Q: The target is the archaeal DNA/RNA-binding protein Alba: MSDTETSETPETPKEKTPPKKDQNVIYVGNKPPMSYVMAVITGFNMGDTNEVTLKARGRAISTAVDVAEIVRNRFFKDAETTNIAIGTEQITPREGGNPRNVSTMEITLRKD

The starting nanobody, numbered sequentially along its chain, is: EVQLVESGGGLVQAGGSLRLSCVASGITISNDLVAWYRQPPGNERDWVATIDGGDTYYADSVKGRFTVSRDNAKNTLYLQMNSLEPEDTATYYCWDLKYNIWGQGTLVTVSS

Computed backbone of the complex, before any changes:
């Protein structure tokens, strides 16, 4: 996992960005919605993919829906919600707490 | 012709300050969502800061140290960078969402 990475080799690589999968996932938390909107916009403008998935738990679910709707209504009006999935996840709150179940949601946005 | 041109980059010692400018021509950016991104050597381009109308937003890594602002009379976006660290070394780009255009970038190198 860790890379004590490459030193500054004197090369100018032309194309060494291998295709990536699952790099278009944004985990929604407690930041302002615009922070996540910027992450979605960046994924659309910088990636080779036209899909981004928002993942959220508990109270962050409402924020994820807000983010998706801001993106669709204000920034990418042709984008569509291609998948919405709900579920349950068991989490352990802070060290030493008892596990509890929280609701989860995934929202996938696709632009043309 | 529509373009964004960044300037103000250079070599600065850790702990120092630098102010970047992004001048827009061919478009007016006064009410657009406009953002700074940066690309560290060998890494992907990361979001740094956004100004949207009167609101500003920052990535966690720069919050409290960087300030984005806009001078509508000069059609210019600024990034004030204080308490610079070597990890801030990157090429900095400005971006306008409405026109989906990027500047050419300005290199910031922070030496220890």
């Amino acid at each position: 996992m860790s890379d004590t990475e490459t030193s500054e080799t004197p090369e100018t690589p032309k194309e060494k960005t291998p295709p990536k999968k699952d790099q278009n996932v944004i985990y929604v938390g407690n930041k302002p919605p615009m922070s996540y909107v910027m992450a979605v916009i960046t994924g659309f403008n910088m990636g080779d993919t036209n899909e981004v998935t928002l993942k959220a738990r508990g109270r962050a679910i409402s924020t994820a829906v807000d983010v998706a709707e801001i993106v669709r209504n204000r920034f990418f009006k042709d984008a569509e919600t291609t998948n919405i999935a709900i579920g349950t996840e068991q989490i352990t709150p802070r060290e030493g707490g008892n596990p509890r179940n929280v609701s989860t949601m995934e929202i996938t946005l696709r632009k043309d | 012709e529509v373009q964004l041109v960044e300037s103000g980059g250079g070599l600065v010692q850790a702990g120092g300050s630098l102010r970047l400018s992004c001048v827009a021509s061919g478009i007016t950016i006064s009410n657009d969502l406009v953002a700074w991104y940066r690309q560290p050597p060998g890494n992907e381009r990361d979001w740094v800061a956004t100004i949207d109308g009167g609101d500003t937003y920052y990535a966690d890594s720069v919050k409290g140290r960087f300030t984005v602002s806009r001078d509508n009379a000069k059609n210019t976006l600024y990034l004030q960078m204080n308490s610079l660290e070597p990890e801030d070394t990157a090429t900095y780009y400005c971006w306008d969402l409405k026109y989906n255009i990027w500047g050419q970038g300005t290199l910031v190198t922070v030496s220890s």

A: Every structure here is computed, and the verdicts on binding come from assessing those modelled interfaces rather than from measurement.

Q: What does D52Y+Y99N do to the nanobody in the first round?

A: Predicted binding is about unchanged, so the starting design remains the incumbent. In CDR2, D52 forms a salt bridge with target R74, whereas tyrosine lies against target F75, perhaps an even trade. Position 99 in CDR3 makes no lasting contact in either form.

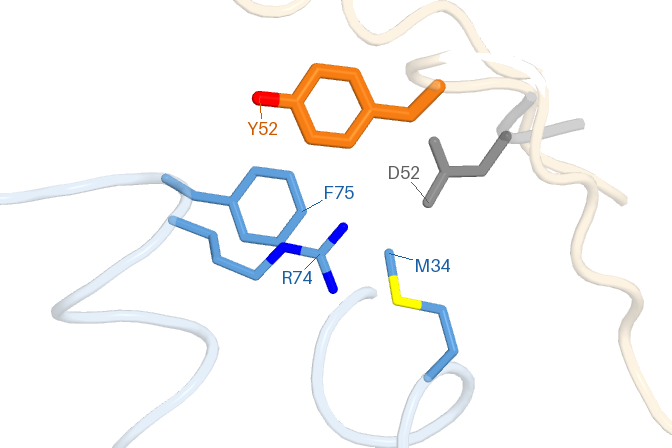
D52Y near target M34, R74 and F75, with the old side chain gray, the new one orange and target residues blue. Here and below, any dashes link polar atoms that lie close in one sampled model; the text goes by what most predictions agree on, which may be fewer bonds.

Q: What about L97W in CDR3?

A: The modelled interaction stays much the same, and leucine is retained. Leucine touches target F75, while the larger tryptophan also reaches I41, N45 and F76. Framework R45 of the binder loses target M46, however, which may offset the wider coverage.

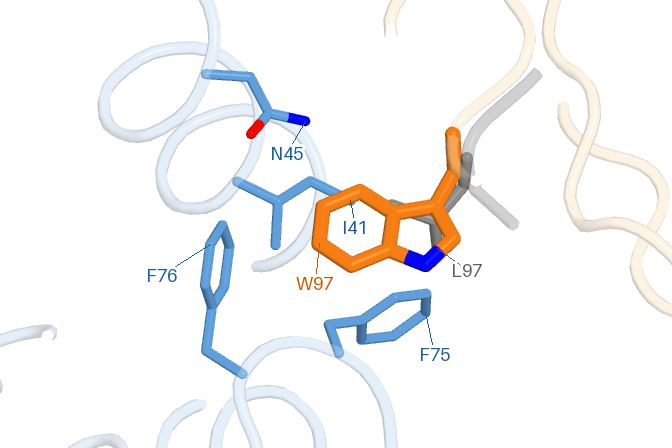
L97W with target I41, N45, F75 and F76.

Q: And L33I+D52N?

A: This pair is predicted to improve binding and becomes the incumbent. Position 33 in CDR1 stays against target F75. N52 gives up the salt bridge but hydrogen-bonds to the backbone of target R74 and touches F75. The pose shifts: binder D55 takes over the R74 salt bridge, Y57 gains target F75 and W47 gains target M34, while binder Y37 lets go. The fit around R74 and F75 seems closer, though neither replacement can be credited alone.

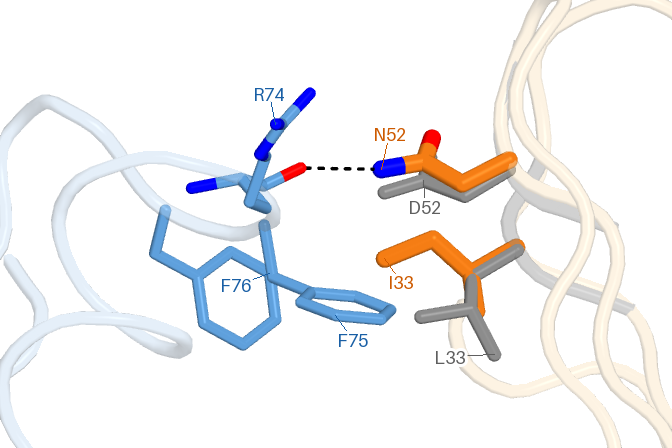
L33I+D52N by target R74, F75 and F76, with the old binder overlaid on the new pose.

Q: How does I33E+Y57W compare?

A: It is expected to reduce affinity sharply, and no reliable pose emerges. In the incumbent, I33 meets target F75, and Y57 in CDR2 spans target M34 and F75. A charge or a bulkier ring could each disturb this oily patch.

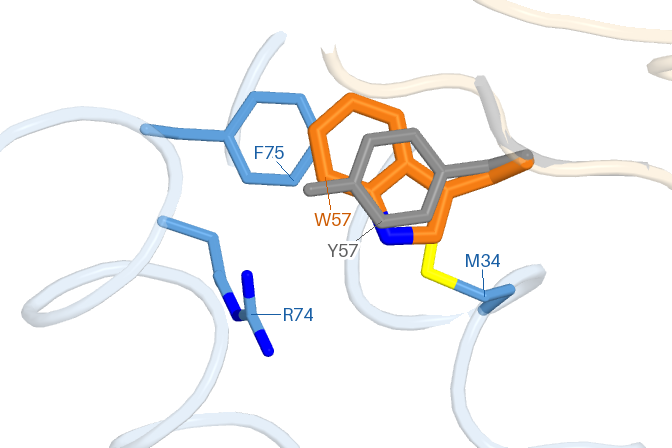
Y57W by target M34, R74 and F75, placed on the earlier pose.

Q: What happens with T50R+L97M?

A: The modelled interaction gets much weaker. In the incumbent, T50 in CDR2 rests on target M38, and L97 touches target I41 and F76 while its backbone hydrogen-bonds to N45. The variant docks differently, with R50 at target M46 and D48, and M97 at N24, I26, G43 and V52. The long, charged arginine may not fit beside M38, but the effects are entangled.

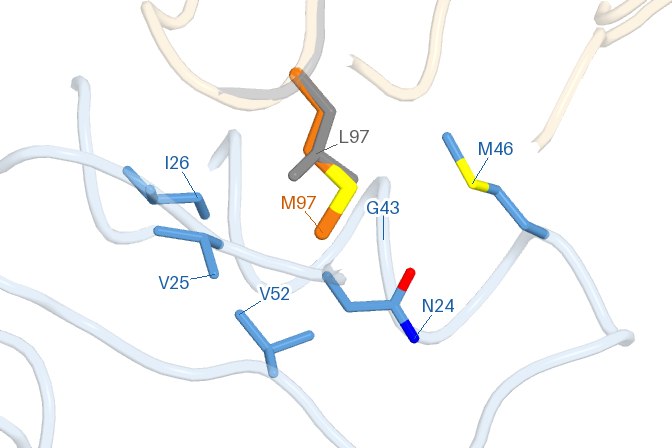
L97M among target N24, I26, G43 and V52, with the old binder overlaid on the new pose.

Q: What does I33W+L97N give?

A: It is predicted to impair binding. W33 covers target M34 as well as F75, and N97 touches F75 instead of I41, N45 and F76. As the pose shifts, binder N52 loses its bond to target R74 and Y57 loses target F75, so the CDR2 grip appears to loosen.

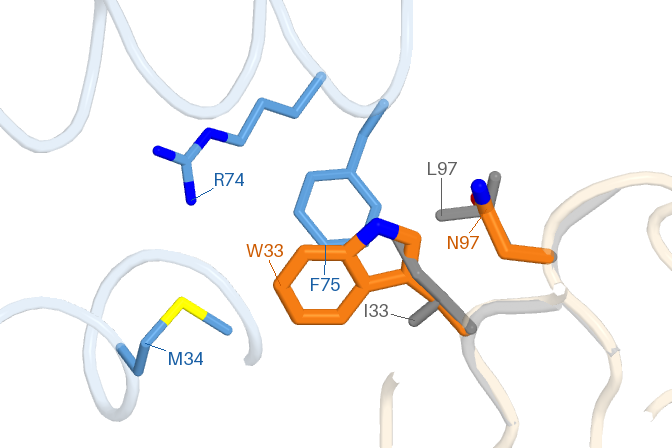
I33W+L97N near target M34, R74 and F75, with the old binder overlaid on the new pose.

Q: And T50G+L97Y?

A: A large reduction in affinity is expected. Y97 keeps leucine's contacts and adds packing against target N45, but glycine has no side chain to meet target M38, and the pose moves. Losing that support is a plausible cause, although tyrosine may contribute.

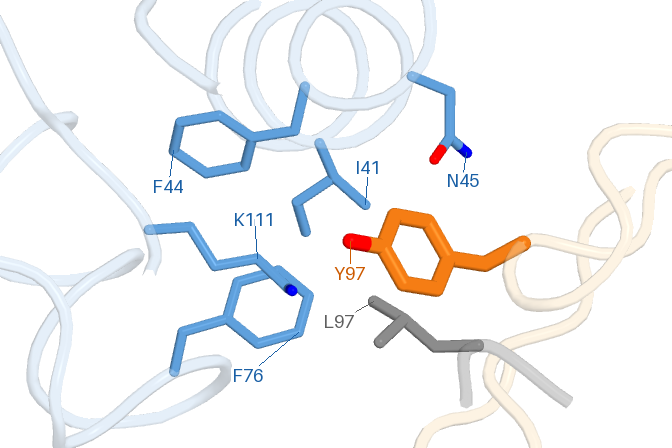
L97Y with target I41, N45 and F76.

Q: What does Y57N do alone?

A: The modelled interaction gets weaker. The ring that covers target M34 and F75 is gone, and the nanobody settles differently, with N57 hydrogen-bonded to the backbone of target M46. That suggests the ring helps hold the pose.

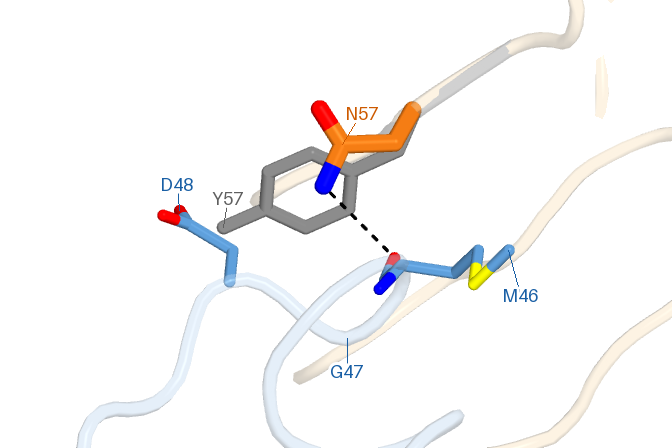
Y57N near target M46, G47 and D48, with the old binder overlaid on the new pose.

Q: How about D55S+Y57L?

A: Together they are predicted to impair binding severely, leaving the docking uncertain. Serine lacks the charge that pairs D55 with target R74, and leucine offers target M34 and F75 no flat ring. Either CDR2 loss could matter.

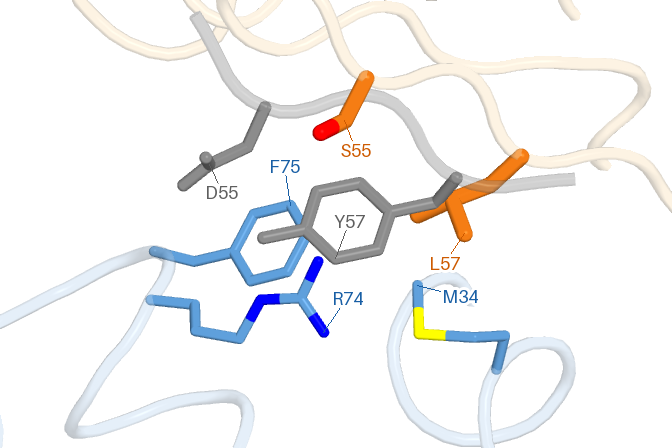
D55S+Y57L beside target M34, R74 and F75.

Q: And T50N by itself?

A: Expected affinity falls steeply, with no dependable pose. Threonine offers target M38 a compact side chain with a methyl group, which the polar amide lacks. A need for that small nonpolar contact would also fit the arginine and glycine variants.

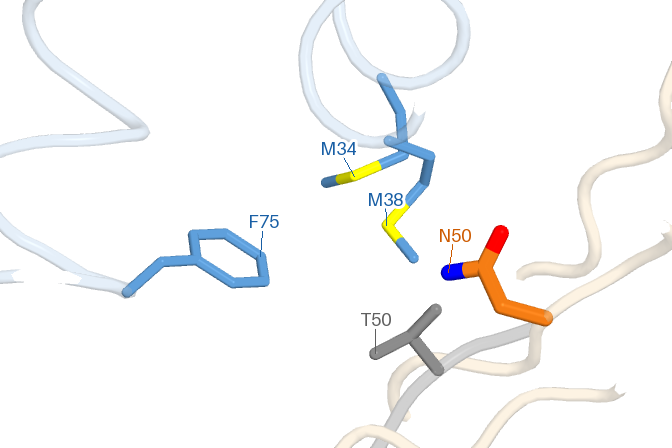
T50N near target M34, M38 and F75.

Q: What of I33E alone?

A: The modelled interaction becomes far weaker, and the nanobody finds no convincing placement. Glutamate replaces a hydrophobic contact with target F75, probably burying a charge without a partner. This replacement suffices to explain the I33E+Y57W result, leaving Y57W itself unresolved.

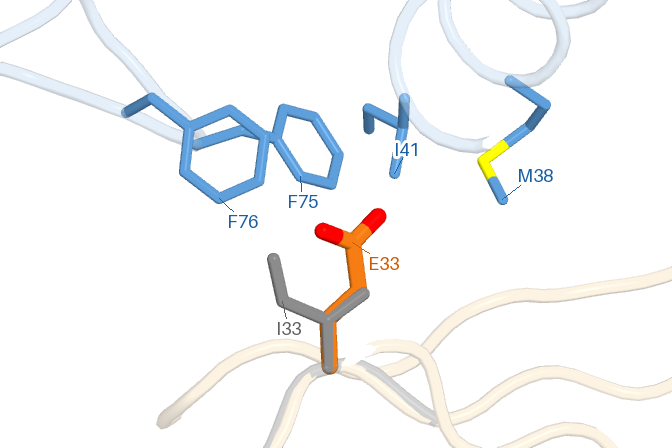
I33E by target M38, I41, F75 and F76, placed on the earlier pose.

Q: And L97N alone?

A: It is predicted to improve binding greatly and joins L33I+D52N in the new incumbent. Asparagine gives up target F76 but keeps I41 and the backbone bond to N45, adding a side-chain hydrogen bond to N45. Binder W95 also gains target T42. The amide seems well matched to this polar spot on the helix. Since I33W+L97N differs only at position 33, tryptophan accounts for that pair's deficit.

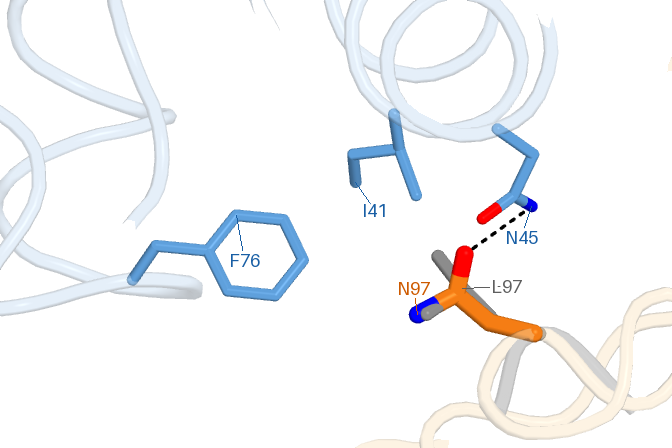
L97N with target I41, N45 and F76.

Q: What does A35H+W95Q do to that incumbent?

A: Affinity is expected to drop substantially. A35 in CDR1 only grazes target M38, while W95 in CDR3 covers target I41 and T42. In a shifted pose, H35 meets target F75, Q95 hydrogen-bonds to target N45, and binder N52 loses target F75. The polar bond probably cannot replace the broad ring, though histidine may also crowd the interface.

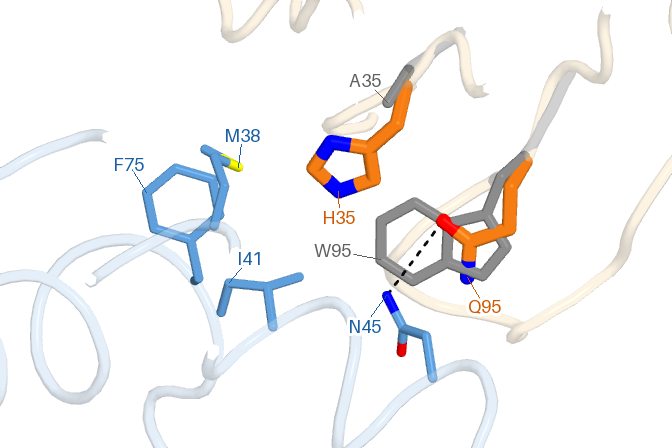
A35H+W95Q near target M38, I41, N45 and F75, with the old binder overlaid on the new pose.

Q: How does W95H+N97H fare?

A: The modelled interaction weakens markedly. H95 touches target N45 instead of I41 and T42. H97 leaves target I41, hydrogen-bonding to N45 and the F75 backbone and lying against F75 and F76. The pose shifts and binder N52 loses target R74 and F75, so new bonds in CDR3 seem to come at CDR2's expense.

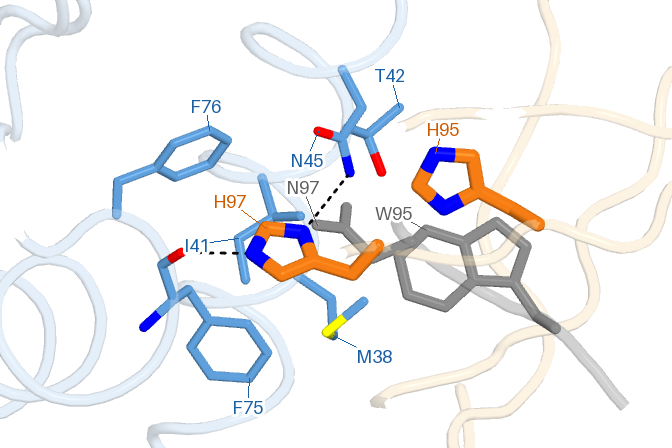
W95H+N97H with target I41, T42, N45, F75 and F76.

Q: What about I33F+N52H?

A: These replacements are predicted to impair binding heavily, and no trustworthy pose results. In the incumbent, I33 nestles against target F75 and F76, beside N52 on target R74 and F75. Rings may be too bulky here, though which one matters is unknown.

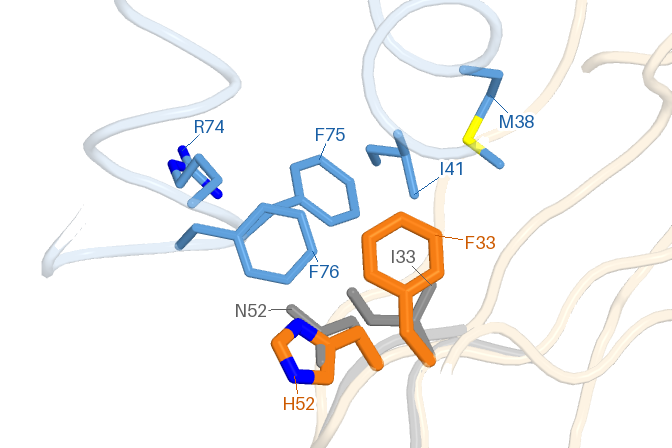
I33F+N52H by target R74, F75 and F76, placed on the earlier pose.

Q: And I33R?

A: It is expected to reduce affinity drastically, with the binding position unresolved. Like glutamate, arginine brings charge to the site facing target F75 and F76. Taken with tryptophan, this suggests a preference for a modest aliphatic side chain.

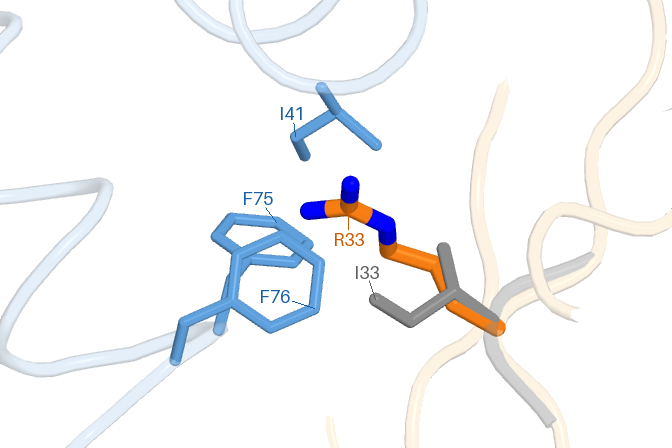
I33R by target I41, F75 and F76, placed on the earlier pose.

Q: What does A35G change?

A: The modelled interaction gets weaker. Alanine's light touch on target M38 disappears, and binder W95 trades target I41 for M38. The methyl group may help keep that tryptophan in place.

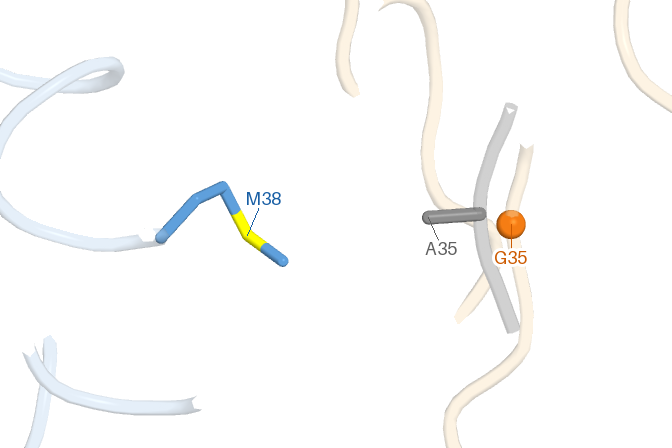
A35G beside target M38.

Q: How about N97R?

A: Predicted binding is strongly impaired. Arginine keeps target I41 and the backbone bond to N45, and adds F76 and a hydrogen bond to the I41 backbone. But it loses the side-chain bond to N45 and brings positive charge close to target K111, which together probably outweigh the gains.

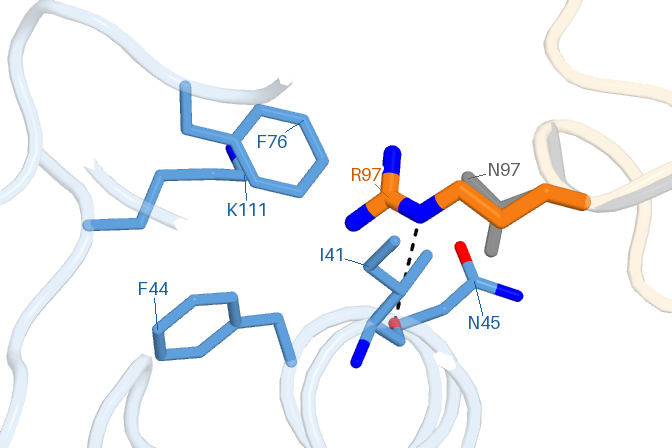
N97R near target I41, N45, F76 and K111, with the old binder overlaid on the new pose.

Q: And D55F+Y57R?

A: A major loss of affinity is expected, and the model reaches no settled pose. F55 cannot form the salt bridge to target R74, while R57 puts a positive charge where tyrosine covers target M34 and F75. Their separate effects are unknown.

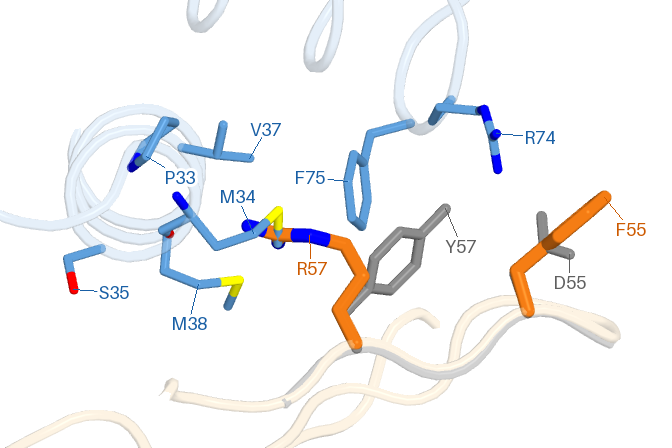
D55F+Y57R by target M34, R74 and F75, placed on the earlier pose.

Q: Which design is best overall?

A: The incumbent carrying L33I+D52N+L97N, which has a confidently modelled interface and is predicted to bind far more strongly than the start: EVQLVESGGGLVQAGGSLRLSCVASGITISNDIVAWYRQPPGNERDWVATINGGDTYYADSVKGRFTVSRDNAKNTLYLQMNSLEPEDTATYYCWDNKYNIWGQGTLVTVSS

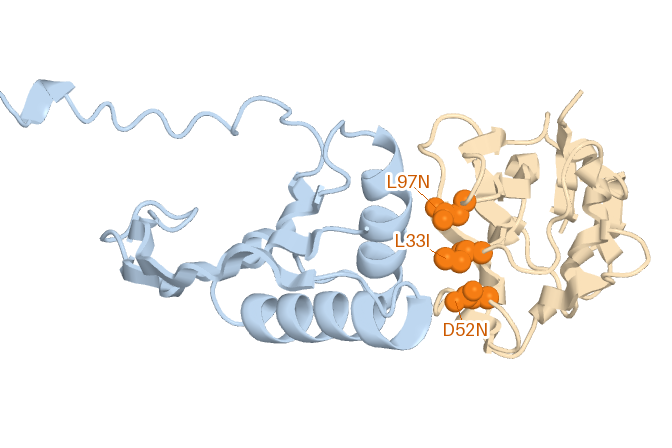
The final complex, with the target pale blue, the binder pale orange and the changed side chains as orange spheres.

Q: What does this target want from a binder?

A: The predictions favor covering the largely hydrophobic, helical surface formed by target M34, M38, I41 and F75, together with the loop residue F76. On the binder, that means a modest aliphatic residue such as isoleucine at 33, alanine at 35, threonine at 50, tyrosine at 57 and probably tryptophan at 95, with framework W47 lying on target M34 and M38.

Around this patch they favor well-placed polar partners: binder N97 for target N45, and binder N52 and D55 for the backbone and charge of target R74, although the evidence for 52, 55 and 95 comes only from paired replacements. They disfavor charge or large rings at 33, glycine at 35, asparagine at 50 or 57, and a positive side chain at 97 near target K111. Added contacts alone bring no assured gain, especially when the pose shifts and CDR2 loses its hold on target R74 and F75.